Engineer: The target is a DUF4226 domain-containing protein from Mycolicibacterium, possibly just one domain of it, and the design is a 91-residue minibinder.

Target sequence: MAGQSSEPSGSIPEHEDRLVARNAKISAADRELEDIITGAYENAVNSKARLTRISEEIEQRAAAQESLPDDSPMVGRELHQFLLAKQQEIAKIVTDAAADAAARRDRLRQLSFDDSTSPQA

Starting binder: DLLKEFKKLIKDYIKAFKEFFREIFGDDFDDFDDDDDDDVESTSEAIRAFVRANAEKMGNPEKAEKIVNIAELPIEIIDEALELFEELLEE

The two are predicted to dock like this:
């Protein structure tokens, strides 16, 4: 008998109910923490993938640029617009990653606050 | 200067990331958080080393591995983003 609650039924229901409720609350907090950590990991992986995609686009544009006339005003303007757009995309990826980290920090802080159940002054 | 503004965005990302780990590790991380180095790469590597050293103490290998990976990915993101941004400025 490896059970945790083998007491007679007369005293077991109240203790077991409290232990089950306490374990459920602890398990829910642990699940929320794990979800926050997993989400942070997935967001970082996604941010990396977006940067990798931008790197590939830059390489493809550099290869295509070699076959274009380099003294054409239209070619130069299109290259400038491409570079500006990629710079903005990279900056947005970094900004989004920072925002996600801040949001997950706030969730962690909320989890600690909720776990205390209105911290006592 | 676009590069200067971009480096500020990277510093903001590192700061948000440090605060995320501060919530995970609490008082143990406060010692590290006093490292106010403007060198983005040095700060990122210091965070990674701290997280790796302390994640083993958590006793949950799957959670510890995720936390270690979370510390390492920002370094890769920063390295790639800086490299791409500087490459674009040269063109």
């Amino acid at each position: 008998m490896a059970g945790q609650s083998s007491e007679p039924s007369g005293s077991i229901p109240e203790h077991e109910d409290r232990l089950v409720a306490r374990n459920a609350k602890i398990s829910a907090a642990d699940r929320e923490l794990e979800d926050i950590i997993t989400g942070a990991y997935e967001n970082a992986v996604n941010s990396k993938a977006r940067l990798t995609r931008i790197s590939e686009e830059i390489e493809q544009r550099a290869a295509a640029q070699e076959s274009l006339p380099d003294d054409s005003p239209m070619v130069g303007r299109e290259l400038h617009q491409f570079l500006l757009a990629k710079q903005q995309e990279i900056a947005k990826i970094v900004t989004d990653a920072a925002a996600d980290a801040a949001a997950r920090r706030d969730r962690l802080r909320q989890l600690s606050f909720d776990d205390s159940t209105s911290p006592q002054a | 200067d676009l590069l200067k503004e971009f480096k500020k965005l990277i510093k903001d990302y590192i700061k948000a990331f440090k605060e995320f780990f501060r919530e995970i590790f609490g008082d143990d991380f406060d010692d590290f958080d006093d490292d106010d180095d403007d060198d983005v790469e040095s700060t990122s590597e210091a965070i990674r080393a701290f997280v790796r050293a302390n994640a083993e103490k958590m006793g949950n290998p799957e959670k510890a591995e995720k936390i270690v990976n979370i510390a390492e990915l920002p370094i890769e993101i920063i390295d790639e983003a800086l490299e791409l941004f500087e490459e674009l400025l040269e063109e």

What does the site look like?

Analyst: It is a long helical surface. Its middle is rich in small and nonpolar residues, including Ile37, Ala40, Ala44, Leu51, Ile90, Val94 and Ala98, with charged ones such as Asp30, Glu34, Lys48, Arg105 and Arg109 around them. The binder lays its helices 1 and 3 along it. Every structure here is computed, and every change in binding is a prediction, not a measurement.

Engineer: The starting design is our baseline, and all substitutions are in the binder. What does Glu23→Met + Leu84→Ser do?

Analyst: It gives a predicted loss, with no dependable placement of the binder. In the baseline, Glu23 in helix 1 lies against target Leu108 and forms a salt bridge with Arg109, while Leu84 in helix 3 meets target Ser55, Ile58 and Ile90. Methionine lacks the charge and serine the nonpolar bulk, so either could be responsible.

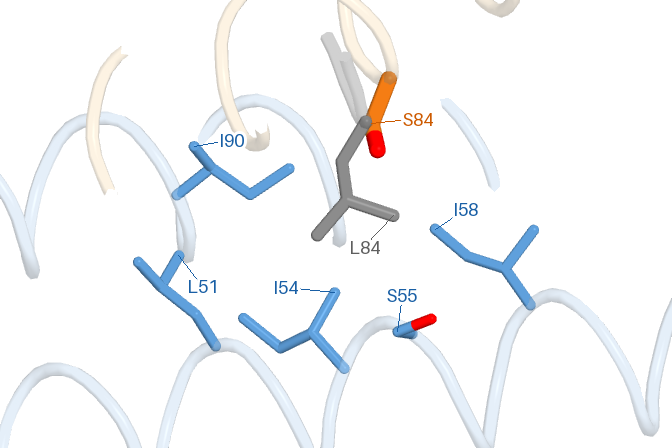
Leu84→Ser laid onto the earlier pose near target Leu51, Ile54, Ser55, Ile58 and Ile90, with the old side chain gray, the new one orange and target residues blue. These views use one predicted model apiece and draw its polar contacts as dashes; the text counts only contacts that most of the models share.

Engineer: What about Glu23→Asp + Glu76→Gln?

Analyst: The prediction is a loss, and the pose is uncertain. Aspartate keeps the charge facing target Arg109 but has less reach. Glutamine removes a charge from helix 3, where Glu76 rests against target Lys48. This trial cannot separate the two effects.

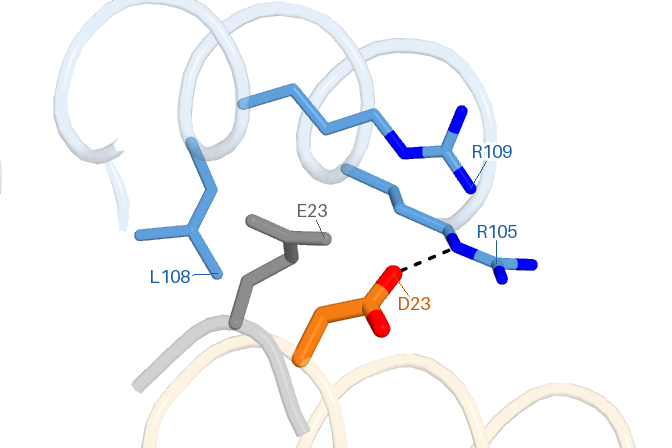
Glu23→Asp beside target Arg105, Leu108 and Arg109.

Engineer: And Ile77→Ala?

Analyst: Predicted binding is essentially unchanged. Ile77 in helix 3 touches target Ala44, Ser47, Lys48 and Leu51, and alanine keeps only Lys48 and Leu51. Elsewhere, binder Phe17 reaches target Ala101 and Leu73 reaches Lys48, while Phe6 loses some contact and Lys66 loses its salt bridge to target Glu34. These changes may roughly cancel. The baseline stays.

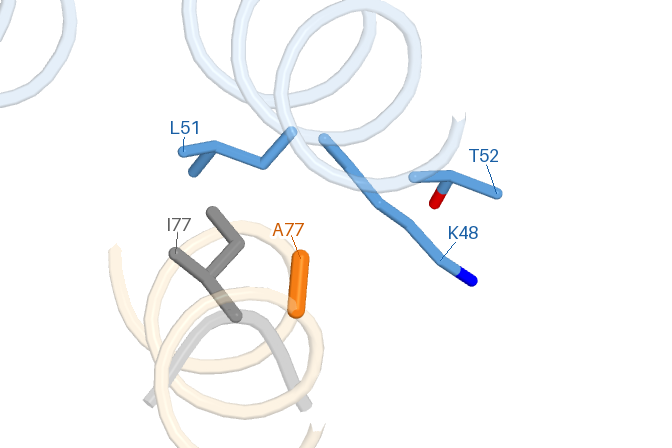
Ile77→Ala near target Lys48, Leu51 and Thr52, with the old binder laid onto the new pose.

Engineer: How does Tyr13→Phe + Leu73→Trp fare?

Analyst: It is a predicted loss, without a reliable model of the complex. Tyr13 in helix 1 covers target Ala97 and Ala98, and Leu73 in helix 3 fits against target Tyr41, Ala44 and Val45. Phenylalanine only drops a hydroxyl, whereas tryptophan adds considerable bulk, so crowding at 73 is plausible but unproven.

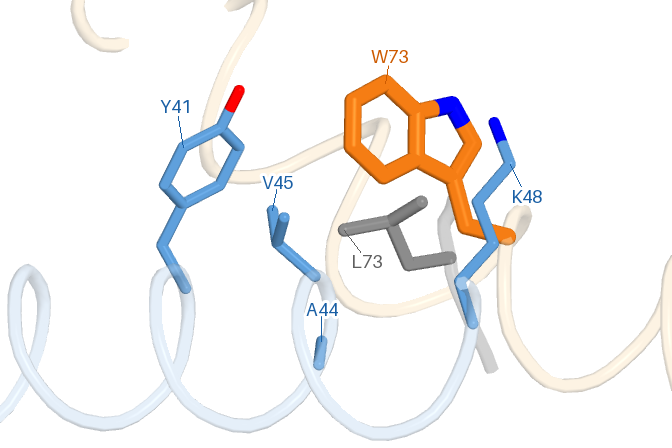
Leu73→Trp beside target Tyr41, Ala44, Val45 and Lys48.

Engineer: What happens with Phe6→Val + Ile70→Met?

Analyst: A loss is predicted, and the binder finds no settled position. Phe6 in helix 1 spans target Ile90, Ala91 and Val94, and Ile70 in helix 3 sits against target Ile37, Ala40 and Tyr41. Valine is smaller and methionine more flexible, so either may spoil a close nonpolar fit.

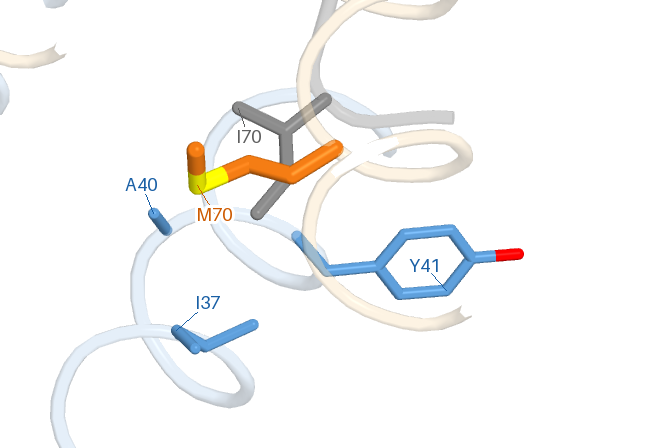
Ile70→Met beside target Ile37, Ala40 and Tyr41.

Engineer: And Ala81→Gly?

Analyst: That brings a predicted loss, with the pose in doubt. The methyl group of Ala81 touches target Leu51. Glycine removes it and also tends to destabilize helices, so the cost could lie in the contact or in helix 3 itself.

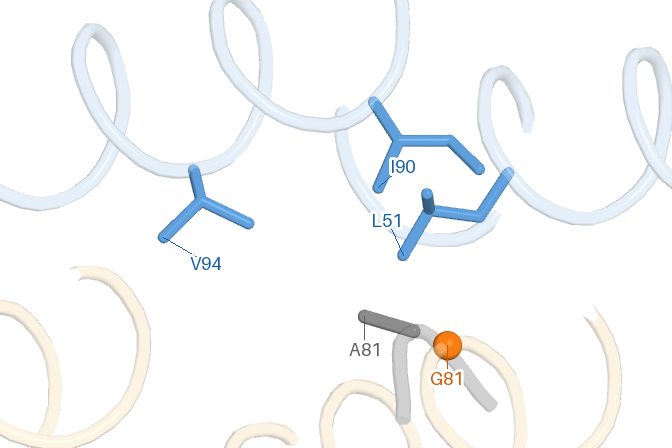
Ala81→Gly near target Leu51, Ile90 and Val94.

Engineer: What does Tyr13→Ser do?

Analyst: The result is a predicted loss, with no trustworthy pose. Alanines leave room for a large partner, and the tyrosine ring occupies that space over target Ala97 and Ala98. Serine is probably too small to fill it.

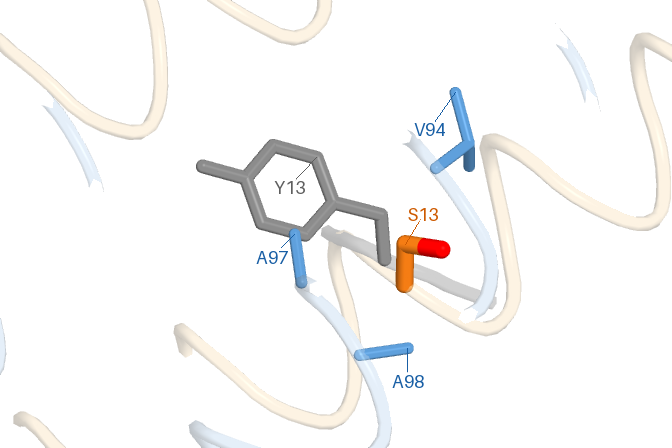
Tyr13→Ser beside target Val94, Ala97 and Ala98.

Engineer: How about Glu23→Tyr?

Analyst: It comes out as a predicted loss, and the binder's placement is unresolved. Tyrosine puts a bulky, neutral ring where glutamate meets target Leu108 and pairs with Arg109. That suggests a preference for an acid here, although size could also matter.

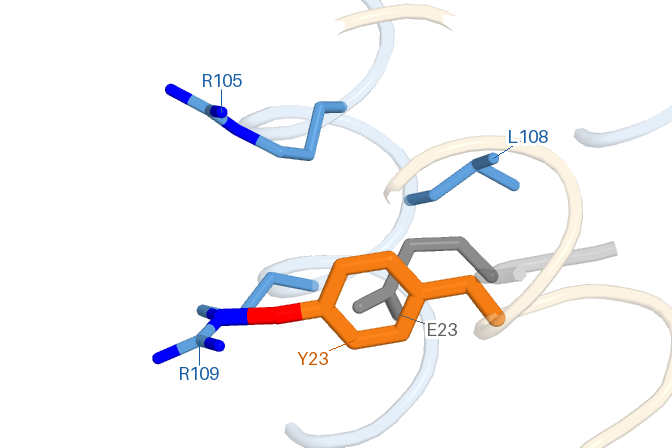
Glu23→Tyr beside target Arg105, Leu108 and Arg109.

Engineer: What comes of Tyr13→His + Glu23→Asp?

Analyst: There is no appreciable predicted change. The binder shifts, and His13 trades the contacts with target Ala97 and Ala98 for a hydrogen bond to Arg105, while binder Glu19 loses its salt bridge to that arginine. Asp23 leaves target Leu108 but still pairs with Arg109. The shorter acid is therefore tolerated in this setting, which casts some suspicion on the earlier Glu76→Gln. The baseline stays.

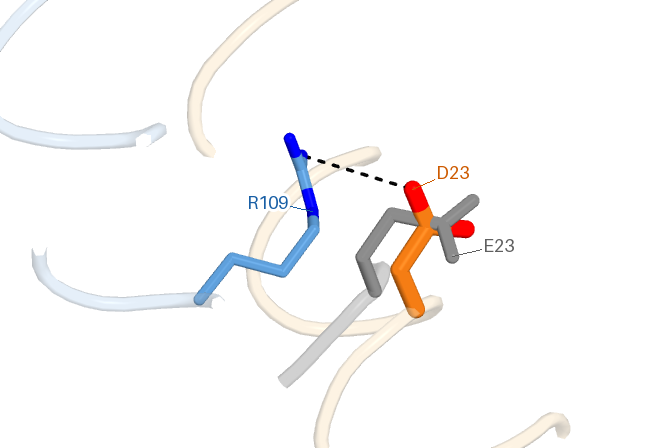
Glu23→Asp beside target Arg109, with the old binder laid onto the new pose.

Engineer: And Tyr13→His alone?

Analyst: Predicted binding stays about level. The pose shifts here too, and histidine leaves target Ala97 and Ala98, only grazing Ala101 and Arg105. Binder Glu19 loses Arg105, but Phe17 picks it up and Phe20 reaches target Arg109. Compared with serine, a ring at 13 seems enough to preserve a workable fit. This one is not kept either.

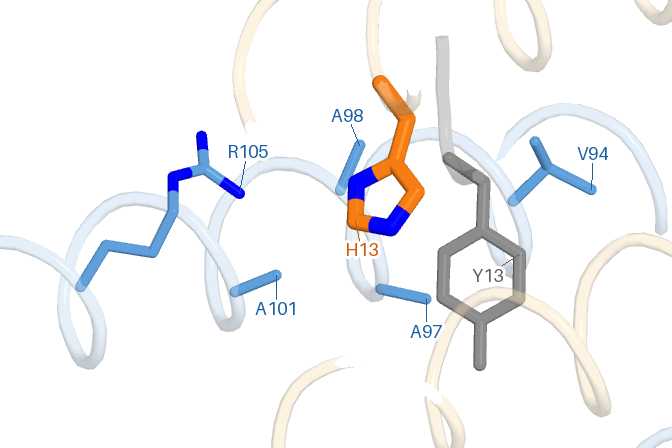
Tyr13→His near target Val94, Ala97, Ala98, Ala101 and Arg105.

Engineer: What about Tyr13→Phe + Glu80→Leu?

Analyst: This is a predicted gain, and it becomes the baseline. Phe13 keeps target Ala97 and Ala98 and adds Val94, while binder Phe17 reaches Ala101. In helix 3, Leu80 gives up glutamate's salt bridge to target Lys48 and hydrogen bond to the Thr52 backbone, but stays against Leu51. Both substitutions put less polar groups on nonpolar surface, which may explain the result, though neither can be credited alone. Phe13's presence here also points toward tryptophan as the trouble in its earlier pairing.

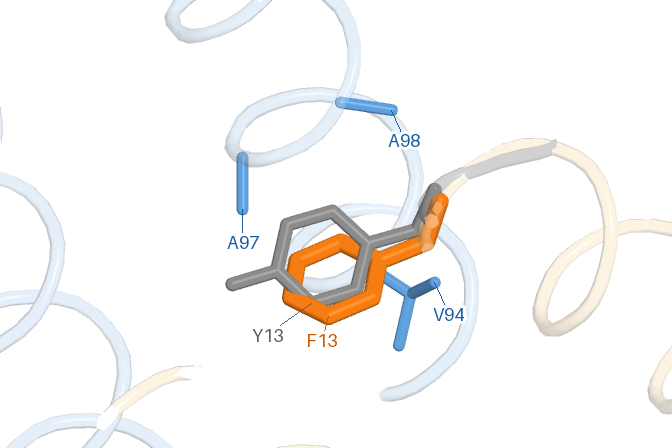
Tyr13→Phe beside target Val94, Ala97 and Ala98.

Engineer: How does Phe20→Asp + Lys63→His do from there?

Analyst: The model predicts a loss and cannot place the binder with assurance. Phe20 in helix 1 nestles among target Ala40, Arg104, Arg105 and Leu108. Despite the nearby arginines, aspartate would be a poor replacement for that broad nonpolar surface. Lys63 in helix 3 only brushes target Leu33, Glu34 and Ile37 in this baseline, so position 20 is the likelier cause, though it is not isolated.

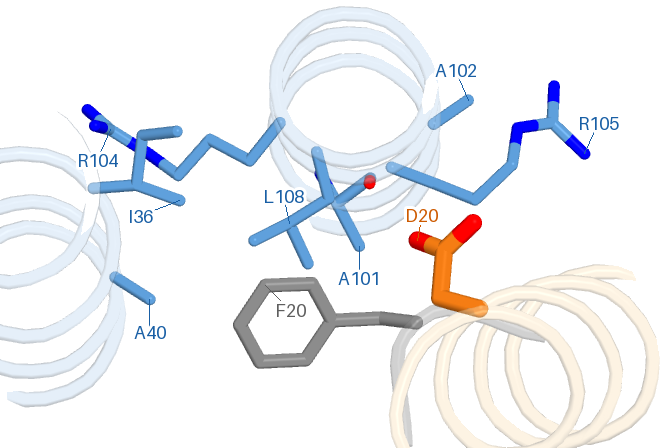
Phe20→Asp laid onto the earlier pose among target Ile36, Ala40, Ala101, Ala102, Arg104, Arg105 and Leu108.

Engineer: And Lys63→Arg?

Analyst: It produces a large predicted gain and is carried forward. Where lysine makes only glancing contact, arginine forms salt bridges with target Asp30 and Glu34 and lies against Leu33 and Ile37. Its longer reach and broad guanidinium group probably let it engage both acids while its stem covers the nonpolar residues. As the only substitution, it takes the credit.

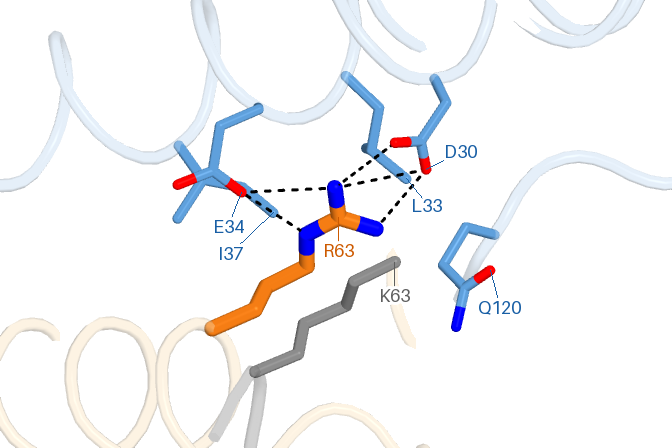
Lys63→Arg with target Asp30, Leu33, Glu34, Ile37 and Gln120.

Engineer: What does Leu73→Ile + Ile77→Thr do?

Analyst: Against the new baseline, it is a predicted loss. Ile73 keeps target Ala44 and Val45 but swaps Tyr41 for Lys48. Position 77 moves from target Ala44 and Lys48 to Ser47 and Leu51, and binder Glu76 and Leu84 lose Lys48 and Leu51 respectively. Since alanine is tolerated at 77, smaller size is an unlikely explanation. Threonine's polarity or the altered branching at 73 may disturb the fit.

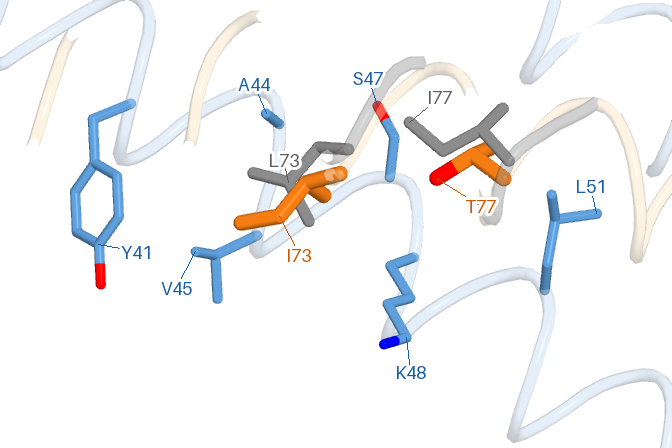
Leu73→Ile + Ile77→Thr beside target Tyr41, Ala44, Val45, Ser47, Lys48 and Leu51.

Engineer: How about Lys11→Ala + Phe85→Leu?

Analyst: A predicted loss follows. Position 11 in helix 1 has no lasting contact with the target either way. Phe85 in helix 3 rests on target Gln87, which leucine fails to hold. Binder Leu2 picks up Gln87, but Ala81 loses target Leu51. The missing ring is the more direct explanation, though an effect of Ala11 on the binder itself remains possible.

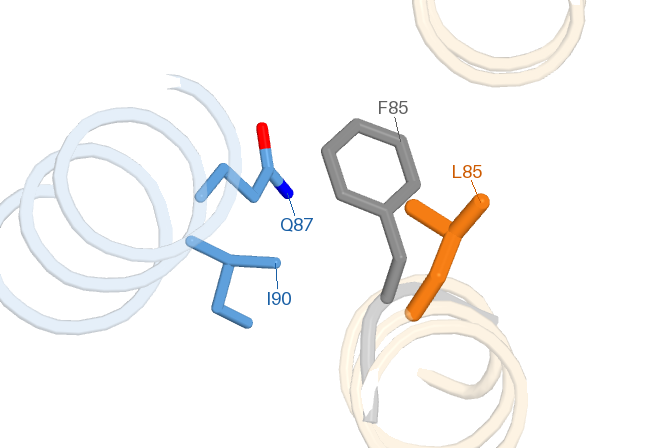
Phe85→Leu near target Gln87 and Ile90.

Engineer: And Leu73→Ile + Phe85→Leu?

Analyst: That pair also gives a predicted loss. Ile73 retains target Tyr41 and Ala44 but drops Val45, and binder Ile77 loses Ala44. Once more Leu85 leaves target Gln87 and binder Ala81 leaves Leu51. The repetition suggests the ring at 85 helps seat helix 3, but neither substitution appears on its own.

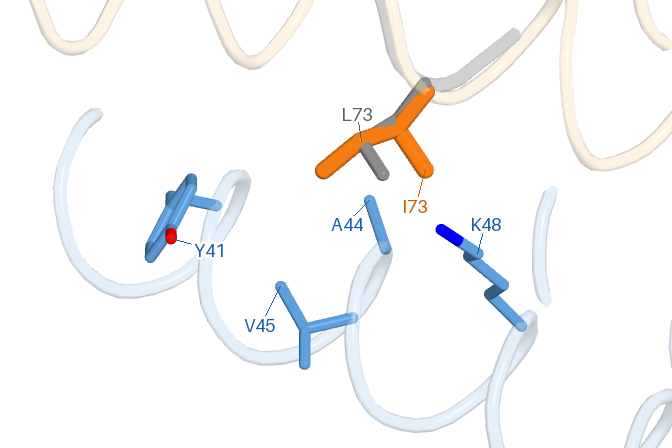
Leu73→Ile beside target Tyr41, Ala44, Val45 and Lys48.

Engineer: What happens with Phe17→Leu + Asn69→Glu?

Analyst: The prediction is a gain, and both substitutions join the baseline. In helix 1, Leu17 only skims target Ala101, which phenylalanine contacts more fully. In helix 3, Glu69 lies against target Tyr41, as asparagine does. Binder Lys66 gains Tyr41 and Ile77 gains Ser47, while Phe13 loses Val94 and Glu76 loses its packing against Lys48. These contacts do not clearly explain the gain.

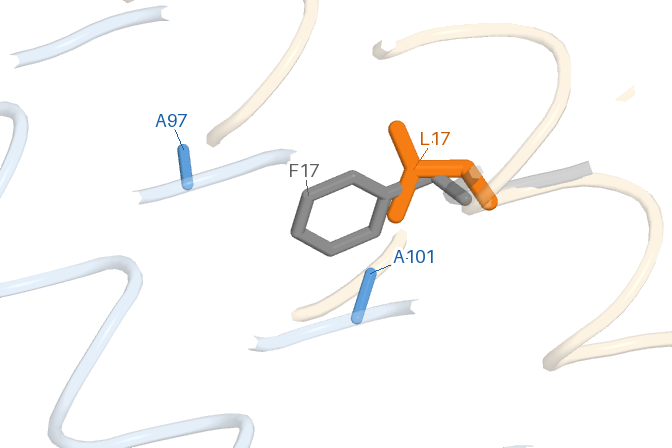
Phe17→Leu near target Ala97 and Ala101.

Engineer: What about Ile24→Ala + Leu89→Ile?

Analyst: The outcome is a large predicted loss. Ile24 in helix 1 spans target Ile37 and Leu108, whereas alanine loses Ile37 and scarcely reaches Leu108. Position 89 in helix 3 only brushes target Gln87 with either side chain. A nonpolar gap at 24 is the likelier cause, although the pairing leaves some doubt.

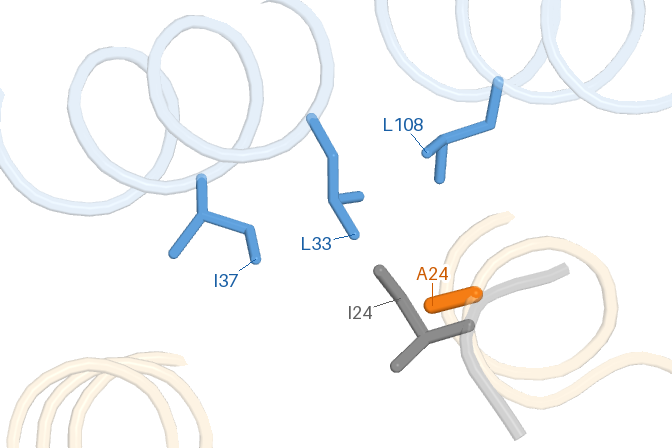
Ile24→Ala near target Leu33, Ile37 and Leu108.

Engineer: Which design comes out best overall?

Analyst: The one carrying Tyr13→Phe + Phe17→Leu + Lys63→Arg + Asn69→Glu + Glu80→Leu. It shows a large predicted gain over the start, and its interface is modelled with confidence.

Final binder: DLLKEFKKLIKDFIKALKEFFREIFGDDFDDFDDDDDDDVESTSEAIRAFVRANAEKMGNPERAEKIVEIAELPIEIIDLALELFEELLEE

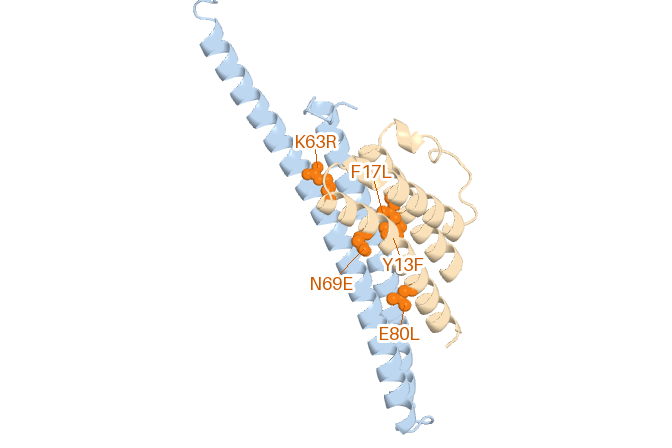
The whole final complex, with the target pale blue, the binder pale orange and the side chains that differ from the start as orange spheres.

Engineer: So what does this target want from a binder?

Analyst: The predictions favor a long nonpolar contact with matched charges around it. On binder helix 1, that means rings at 6, 13 and 20, with Phe13 over target Ala97 and Ala98, and a side chain like Ile24 spanning target Ile37 and Leu108. On helix 3, they favor Ile70 and Leu73 around target Tyr41, Leu80 and Ala81 against Leu51, and Leu84 and Phe85 near Ile90. Much of this rests on paired substitutions, so individual preferences are tentative.

The clearest single preference is arginine at binder 63, facing target Asp30 and Glu34. An acid at 23 suits target Arg109, and Glu76 complements target Lys48. Position 77 tolerates alanine. The predictions argue against serine at 13, tyrosine at 23 and glycine at 81 and, less directly, against changing the bulk or branching of Leu73 or shrinking the nonpolar side chains at 6, 20, 24, 84 and 85.